Engineer: The target is a phosphoesterase from Fusobacteriota: MKILFMSDSHNHFSLLVEMMEREKPERVFAMGDYTKDFEELSYLYSEIPFEIVKGNCDFWDHHFSEEKLVLLKGKRIFLTHGHLYGVKSSYDSLRQMGKNMKCDIILFGHTHREYFEKKEIILANPGAAQDGKYGILNIENTKVEIILKRL

The starting design is a 65-residue minibinder: MSRRERRRARRLRRELRAIAREIGEIIQALNRLADRYPEYAEELYEIIDELRRIAFRLYDIIERL

Folding the sequences together gives this model.
Amino acid sequence: MKILFMSDSHNHFSLLVEMMEREKPERVFAMGDYTKDFEELSYLYSEIPFEIVKGNCDFWDHHFSEEKLVLLKGKRIFLTHGHLYGVKSSYDSLRQMGKNMKCDIILFGHTHREYFEKKEIILANPGAAQDGKYGILNIENTKVEIILKRL
Amino acid sequence: MSRRERRRARRLRRELRAIAREIGEIIQALNRLADRYPEYAEELYEIIDELRRIAFRLYDIIERL
Repeated sequence: MKILFMSDSHNHFSLLVEMMEREKPERVFAMGDYTKDFEELSYLYSEIPFEIVKGNCDFWDHHFSEEKLVLLKGKRIFLTHGHLYGVKSSYDSLRQMGKNMKCDIILFGHTHREYFEKKEIILANPGAAQDGKYGILNIENTKVEIILKRL
Repeated sequence: MSRRERRRARRLRRELRAIAREIGEIIQALNRLADRYPEYAEELYEIIDELRRIAFRLYDIIERL
């Protein structure tokens, strides 16, 4: 299963389209800033399931939650923008939350910086979609692969 | 840009986004039909792709405003 994950589009809709057309994903995970971009993208690709959470700039958008736990292929995948966990200062709060919720994977954004860490819990940030950065999550049986990419 | 030109651009952006969202609603309806009538799904997906391309052109304009 090929999953495209994105964050921090900030009105750069055409870059999101380019990512969709290049990758042809089966699912999309979007970690906010701006939810309107990802929501509008989902209407154009309504055959593809989207999971969208709010960023710090989306506080007004009551259609989407701040965070989401996705159960997929036997994995517990936590989606958050990250701002509620102070990710610009440290990943400690986010790691602790992941341990408490028994997450396998945490996908986040907010910092606009790519990040990948594979320990007991996988932490990944695709960077900012406004900068042409995104991620691919491949799940085959129990095997997980994360690839951070750029247009 | 003058203040008047900025207001015109904001209005046009808003109007084009509304049209693009309507195209998205049409795509959603066509996808539901493709699910219900699988014998027509391939042709409906081609129509959806064409509508999607039109919407992309609207977003190209929006981003320049």

Where do they meet?

Analyst: All structures and outcomes here are computed, not measured. Two binder helices cover a helical patch of the target, where hydrophobic Phe13, Val17, Tyr43 and Leu44 lie beside acidic Asp37, Glu39 and Glu40. The target's loop residues Asn11 and Tyr45 through Glu47 border the patch.

Engineer: The first candidate makes two binder mutations, Gly24Leu and Ile27Tyr. Gly24 grazes the target's Tyr43 and Leu44, and Ile27 rests on Leu44. What happens?

Analyst: It greatly underperforms the start in silico, with no reliable binding pose. Both side chains grow and may crowd the helices apart, though neither can be blamed alone.

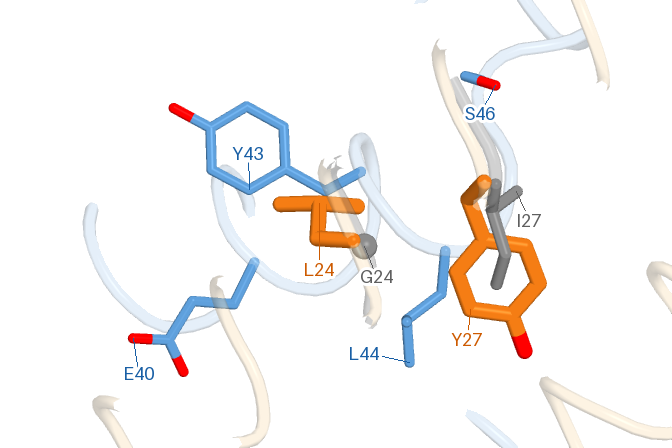
Gly24Leu and Ile27Tyr are overlaid on the earlier pose near Tyr43 and Leu44, with old side chains gray, new ones orange and target residues blue. Only one of the repeated predictions is pictured each time, with dashes for its possible hydrogen bonds; only those that persist from model to model count as bonds in the text.

Engineer: What about Gln28Leu with Arg53Ser? Gln28 touches the target's Tyr43 and Ser46, while Arg53 forms a salt bridge with its Glu21.

Analyst: The pair is predicted to be harmful. Leu28 keeps only Ser46, and Ser53 loses the bridge. Either loss could matter.

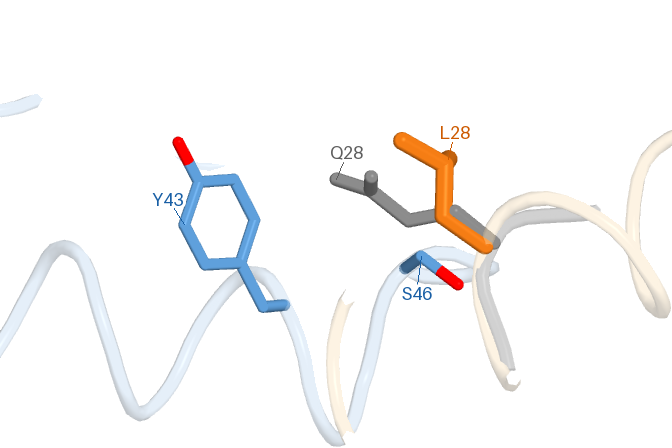
Gln28Leu is shown with the target's Tyr43 and Ser46.

Engineer: Next come Arg21Gly, Asn31Gln, Tyr59Phe and Glu63Ala. On the target, Arg21 pairs with Glu40, Asn31 hydrogen-bonds to Ser46 and Glu47, Tyr59 touches Phe13 and bonds to Glu40, and Glu63 bonds to Phe13 and Ser14.

Analyst: This candidate underperforms badly in silico and finds no dependable placement. Stripping several polar anchors at once is a plausible cause.

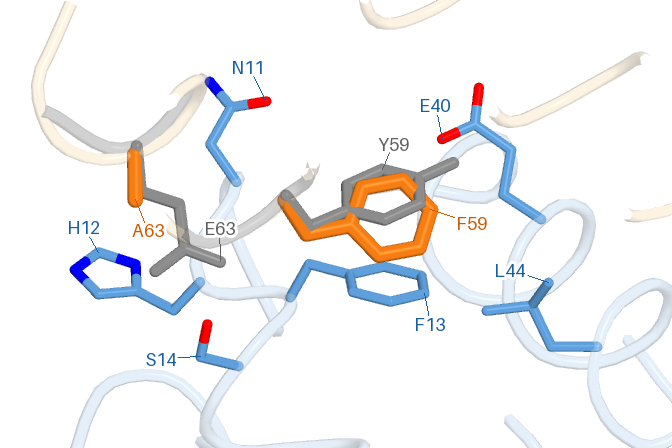
Tyr59Phe and Glu63Ala are overlaid on the earlier pose near the target's Phe13, Ser14 and Glu40.

Engineer: And Tyr59His alone, changing that ring between the target's Phe13 and Glu40?

Analyst: It is predicted to be harmful. His59 still touches Phe13 but loses Glu40, and the binder's Asp60 loses its hydrogen bond to the target's Ser14. Histidine is probably too short to span both partners.

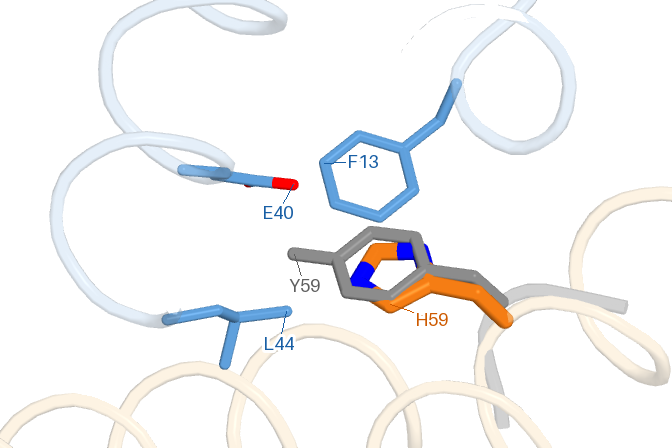
Tyr59His is shown with the target's Phe13, Glu40 and Leu44.

Engineer: How do Arg17Tyr and Arg53Ala fare? Arg17 lies against the target's like-charged Lys36 and pairs with its Glu40; Arg53 pairs with its Glu21.

Analyst: Together they are predicted to be very harmful, leaving the docking uncertain. Both remove a positive charge facing an acid, which may explain it.

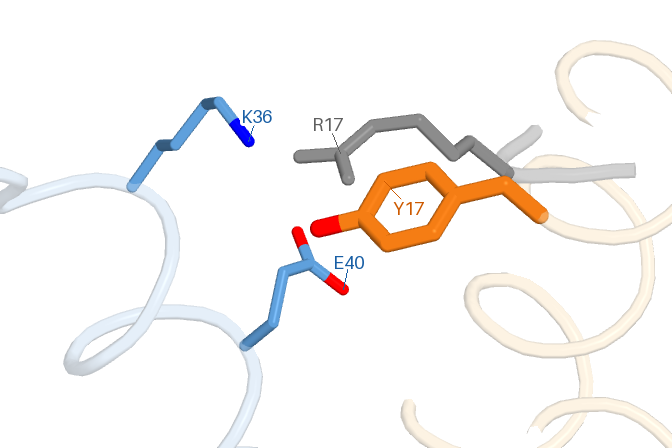
Arg17Tyr is shown with the target's Lys36 and Glu40.

Engineer: Now Arg21Trp, Gly24Tyr, Ile27Val and Tyr59Gly. Arg21 and Tyr59 hold the target's Glu40, while Gly24 and Ile27 face its Leu44.

Analyst: The set underperforms severely in silico, and no convincing complex forms. Lost bonds to Glu40 and a bulky ring replacing glycine are both suspects.

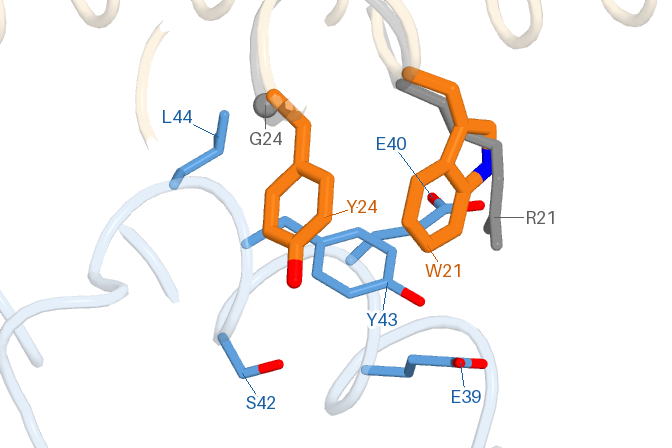
Arg21Trp and Gly24Tyr are overlaid on the earlier pose near the target's Glu40, Tyr43 and Leu44.

Engineer: What of Glu25Leu with Glu63Asp? Glu25 has no lasting partner, and Glu63 bonds to the target's backbone at Phe13 and Ser14, and to the serine's side chain.

Analyst: This candidate outperforms the start in silico and becomes the running best. Leu25 reaches the target's Tyr43, and the shorter Asp63 keeps those hydrogen bonds. The binder's Arg17 adds a bond to the target's Asn11, and Arg21 gains its Glu39 and Tyr43. Trading an acid for a hydrophobic group near an acidic patch may help, but the credit cannot be divided.

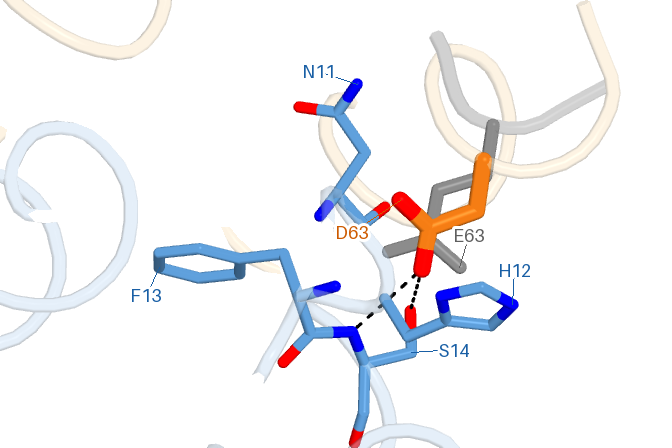
Glu63Asp is shown with the target's Phe13 and Ser14.

Engineer: On that background, what does Phe56Ile do? Phe56 contacts the target's Val17, Leu44 and Tyr45.

Analyst: It is predicted to be helpful and joins the running best. Ile56 retains only Val17, so the contacts offer no explanation. Perhaps a smaller hydrophobic group lets the helix sit more comfortably.

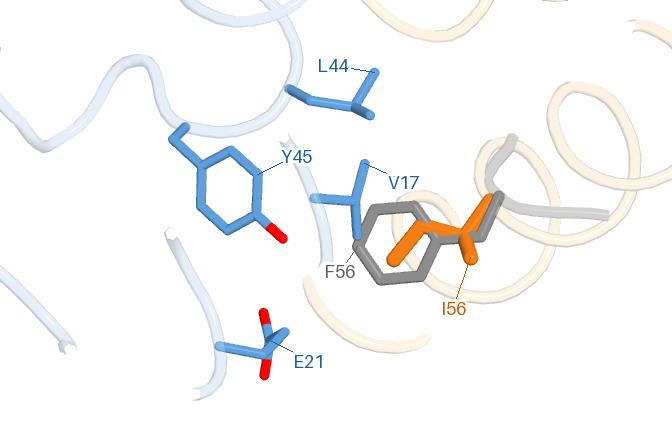
Phe56Ile is shown with the target's Val17, Leu44 and Tyr45.

Engineer: And Ile27Val by itself, where the isoleucine leans on the target's Leu44?

Analyst: That underperforms the running best in silico. Val27 still touches Leu44, but the binder's Tyr59, which had also come to touch it, no longer does. Losing a methyl group may loosen the packing in this background.

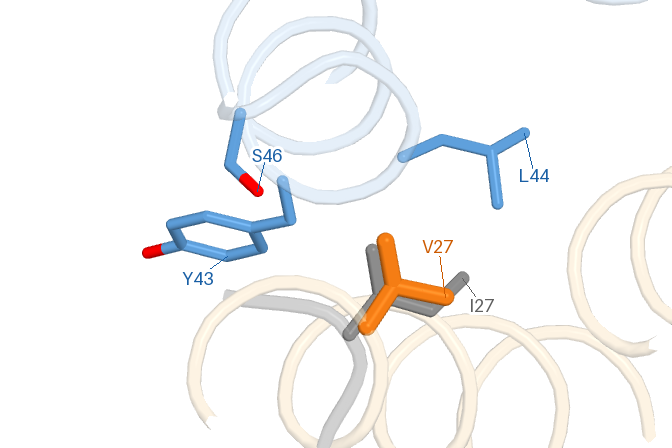
Ile27Val is shown with the target's Tyr43, Leu44 and Ser46.

Engineer: Take Arg52Tyr. Arg52 bonds to the backbone of the target's Leu44, lies along Leu44 and Tyr45, and pairs with Glu47.

Analyst: The prediction is that it is very harmful, with no trustworthy pose left. Arginine offers a long chain for packing and a charged, hydrogen-bonding tip, a combination tyrosine probably cannot replace.

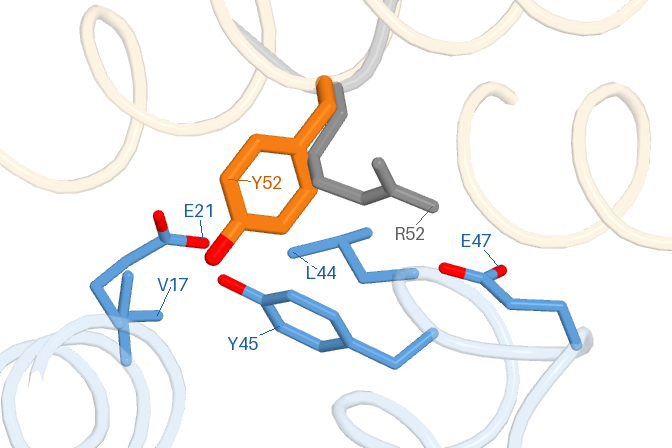
Arg52Tyr is overlaid on the earlier pose near the target's Leu44, Tyr45 and Glu47.

Engineer: What about Pro38Gly and Arg53Ser? Neither old residue holds the target consistently in the running best.

Analyst: They are predicted to be harmless, with no real gain, and are not kept. Neither replacement makes a lasting contact. Arg53 appears dispensable here, hinting that Gln28Leu may have been the costly half of the earlier pair.

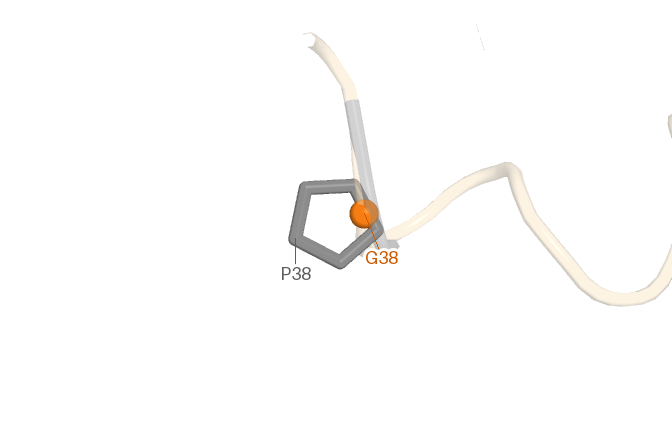
Pro38Gly is shown with no target residue close enough to draw.

Engineer: Then Arg13Lys, Leu25Lys, Ile27Val and Ala55Tyr. On the target, Arg13 brushes Asn11, Leu25 meets Tyr43, and Ile27 and Ala55 flank Leu44.

Analyst: In silico this underperforms by a wide margin and has no settled pose. Tyrosine may not fit alanine's space, and lysine is a poorer hydrophobic partner than leucine, but the effects are entangled.

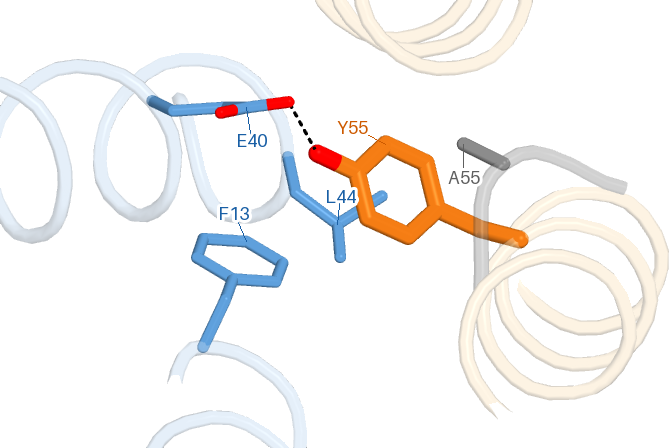
Ala55Tyr is shown with the target's Phe13, Glu40 and Leu44.

Engineer: How does Gly24Ala do, at the glycine skimming the target's Tyr43 and Leu44?

Analyst: It is predicted to be very harmful. Ala24 touches Tyr43, but the binder's Arg17 loses the target's Asn11, Lys36 and Asp37. Even a methyl group seems to displace the helix, consistent with the results for candidates carrying leucine or tyrosine here.

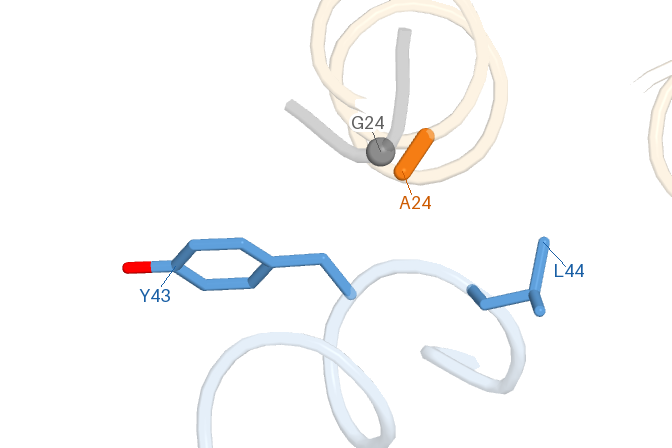
Gly24Ala is shown with the target's Tyr43 and Leu44.

Engineer: Consider Arg17Tyr, Leu25Met, Arg52Trp and Ile56Ala. On the target, Arg17 pairs with Asp37 and Glu40, Leu25 touches Tyr43, Arg52 grips Leu44, Tyr45 and Glu47, and Ile56 meets Val17.

Analyst: The candidate greatly underperforms in silico. The binder moves elsewhere: Tyr17 meets the target's Ser65 and Glu67, and Trp52 lies among its Leu69, Arg76, Met101 and Cys103. Met25 has no stable partner, and Ala56 only grazes the surface. Losing both arginines probably helps release the original site.

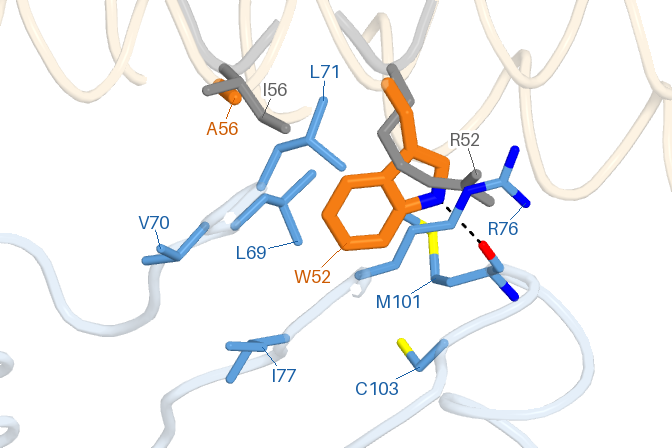
Arg52Trp and Ile56Ala are shown with the old binder overlaid on the new pose, near the target's Leu69, Arg76, Met101 and Cys103.

Engineer: What about Arg13Thr, Gln28Ile, Arg52Ile and Tyr59Leu? On the target, Arg13 skims Asn11, Gln28 touches Tyr43 and Ser46, Arg52 holds Leu44, Tyr45 and Glu47, and Tyr59 spans Phe13, Glu40 and Leu44.

Analyst: They are predicted to be very harmful, and no credible pose emerges. The likely cause includes losing the polar tips of Arg52 and Tyr59, each sensitive to replacement on its own.

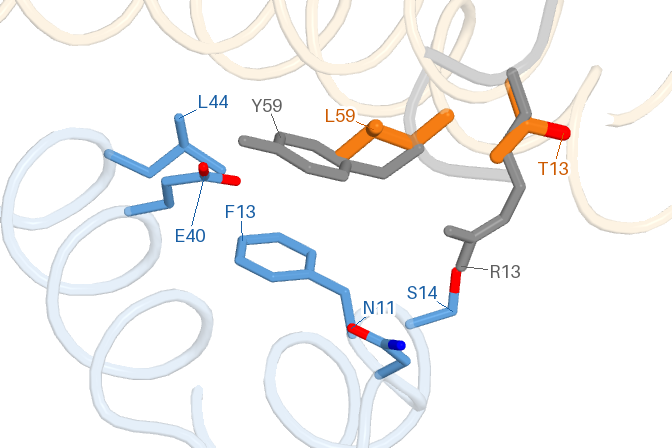
Tyr59Leu and Arg13Thr are overlaid on the earlier pose near the target's Asn11, Phe13 and Glu40.

Engineer: Next are Met1Arg, Ile27Val, Gln28Tyr and Ile62Ala. Met1 and Ile62 lack regular target partners, Ile27 meets the target's Leu44, and Gln28 its Tyr43 and Ser46.

Analyst: This outperforms the running best in silico and replaces it. Val27 keeps Leu44, Tyr28 lies against Ser46, and Arg1 and Ala62 remain without partners. The binder's Arg13 and Arg32 gain bonds to the target's backbone at Asn11 and Ser46 respectively, while Arg17 loses some contacts. Since Ile27Val alone was unfavorable, the other mutations apparently offset it or change its setting.

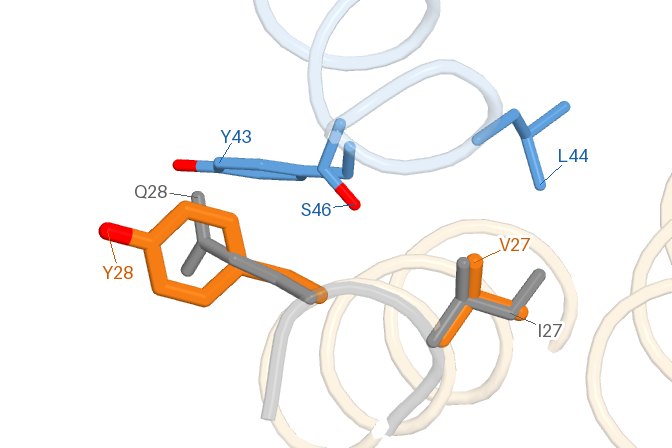
Ile27Val and Gln28Tyr are shown with the target's Tyr43, Leu44 and Ser46.

Engineer: And Tyr28Phe, on the ring beside the target's Ser46?

Analyst: It is predicted to be harmless, performing about the same, so tyrosine stays. Phe28 keeps the Ser46 contact, suggesting the hydroxyl contributes little.

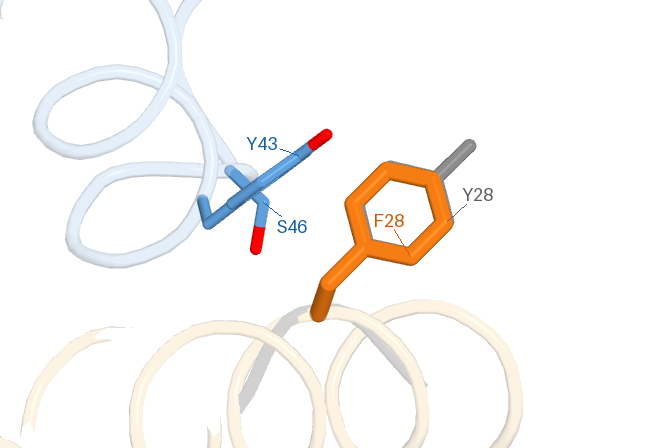
Tyr28Phe is shown with the target's Tyr43 and Ser46.

Engineer: Which design is best overall?

Analyst: The one carrying Met1Arg, Glu25Leu, Ile27Val, Gln28Tyr, Phe56Ile, Ile62Ala and Glu63Asp. It far outperforms the start in silico, with a confidently predicted interface: RSRRERRRARRLRRELRAIAREIGLIVYALNRLADRYPEYAEELYEIIDELRRIAIRLYDIADRL

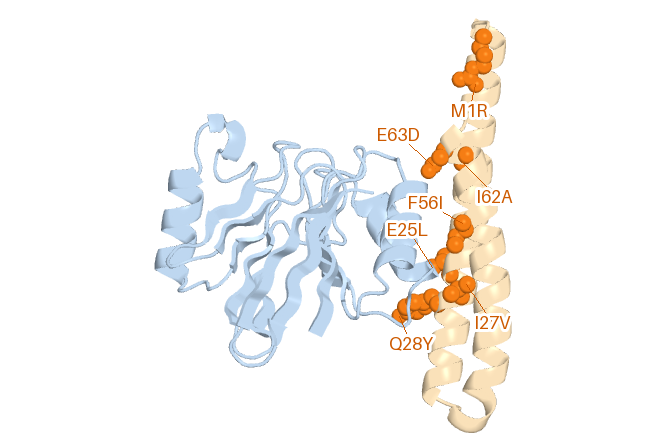
The final complex shows the target in pale blue, the binder in pale orange and side chains differing from the start as orange spheres.

Engineer: What does this target want from a binder?

Analyst: The predictions favor a close-fitting hydrophobic center ringed by polar anchors. In the center, binder Leu25 meets the target's Tyr43, a branched aliphatic residue at 27 meets Leu44, and Ile56 suits the spot by Val17 better than phenylalanine does. Either tyrosine or phenylalanine at 28 serves beside the target's Ser46.

Around that, binder Arg17 and Arg21 face the target's Asp37, Glu39 and Glu40, while Arg52 ties its Leu44 backbone to Glu47. Binder Tyr59 spans the target's Phe13 and Glu40, Asn31 bonds to Ser46 and Glu47, and an acid at 63 bonds to Phe13 and Ser14.

The clearest things to avoid, each isolated by a single mutation, are adding a side chain at Gly24, swapping Arg52 for an aromatic ring, and shortening Tyr59 to histidine.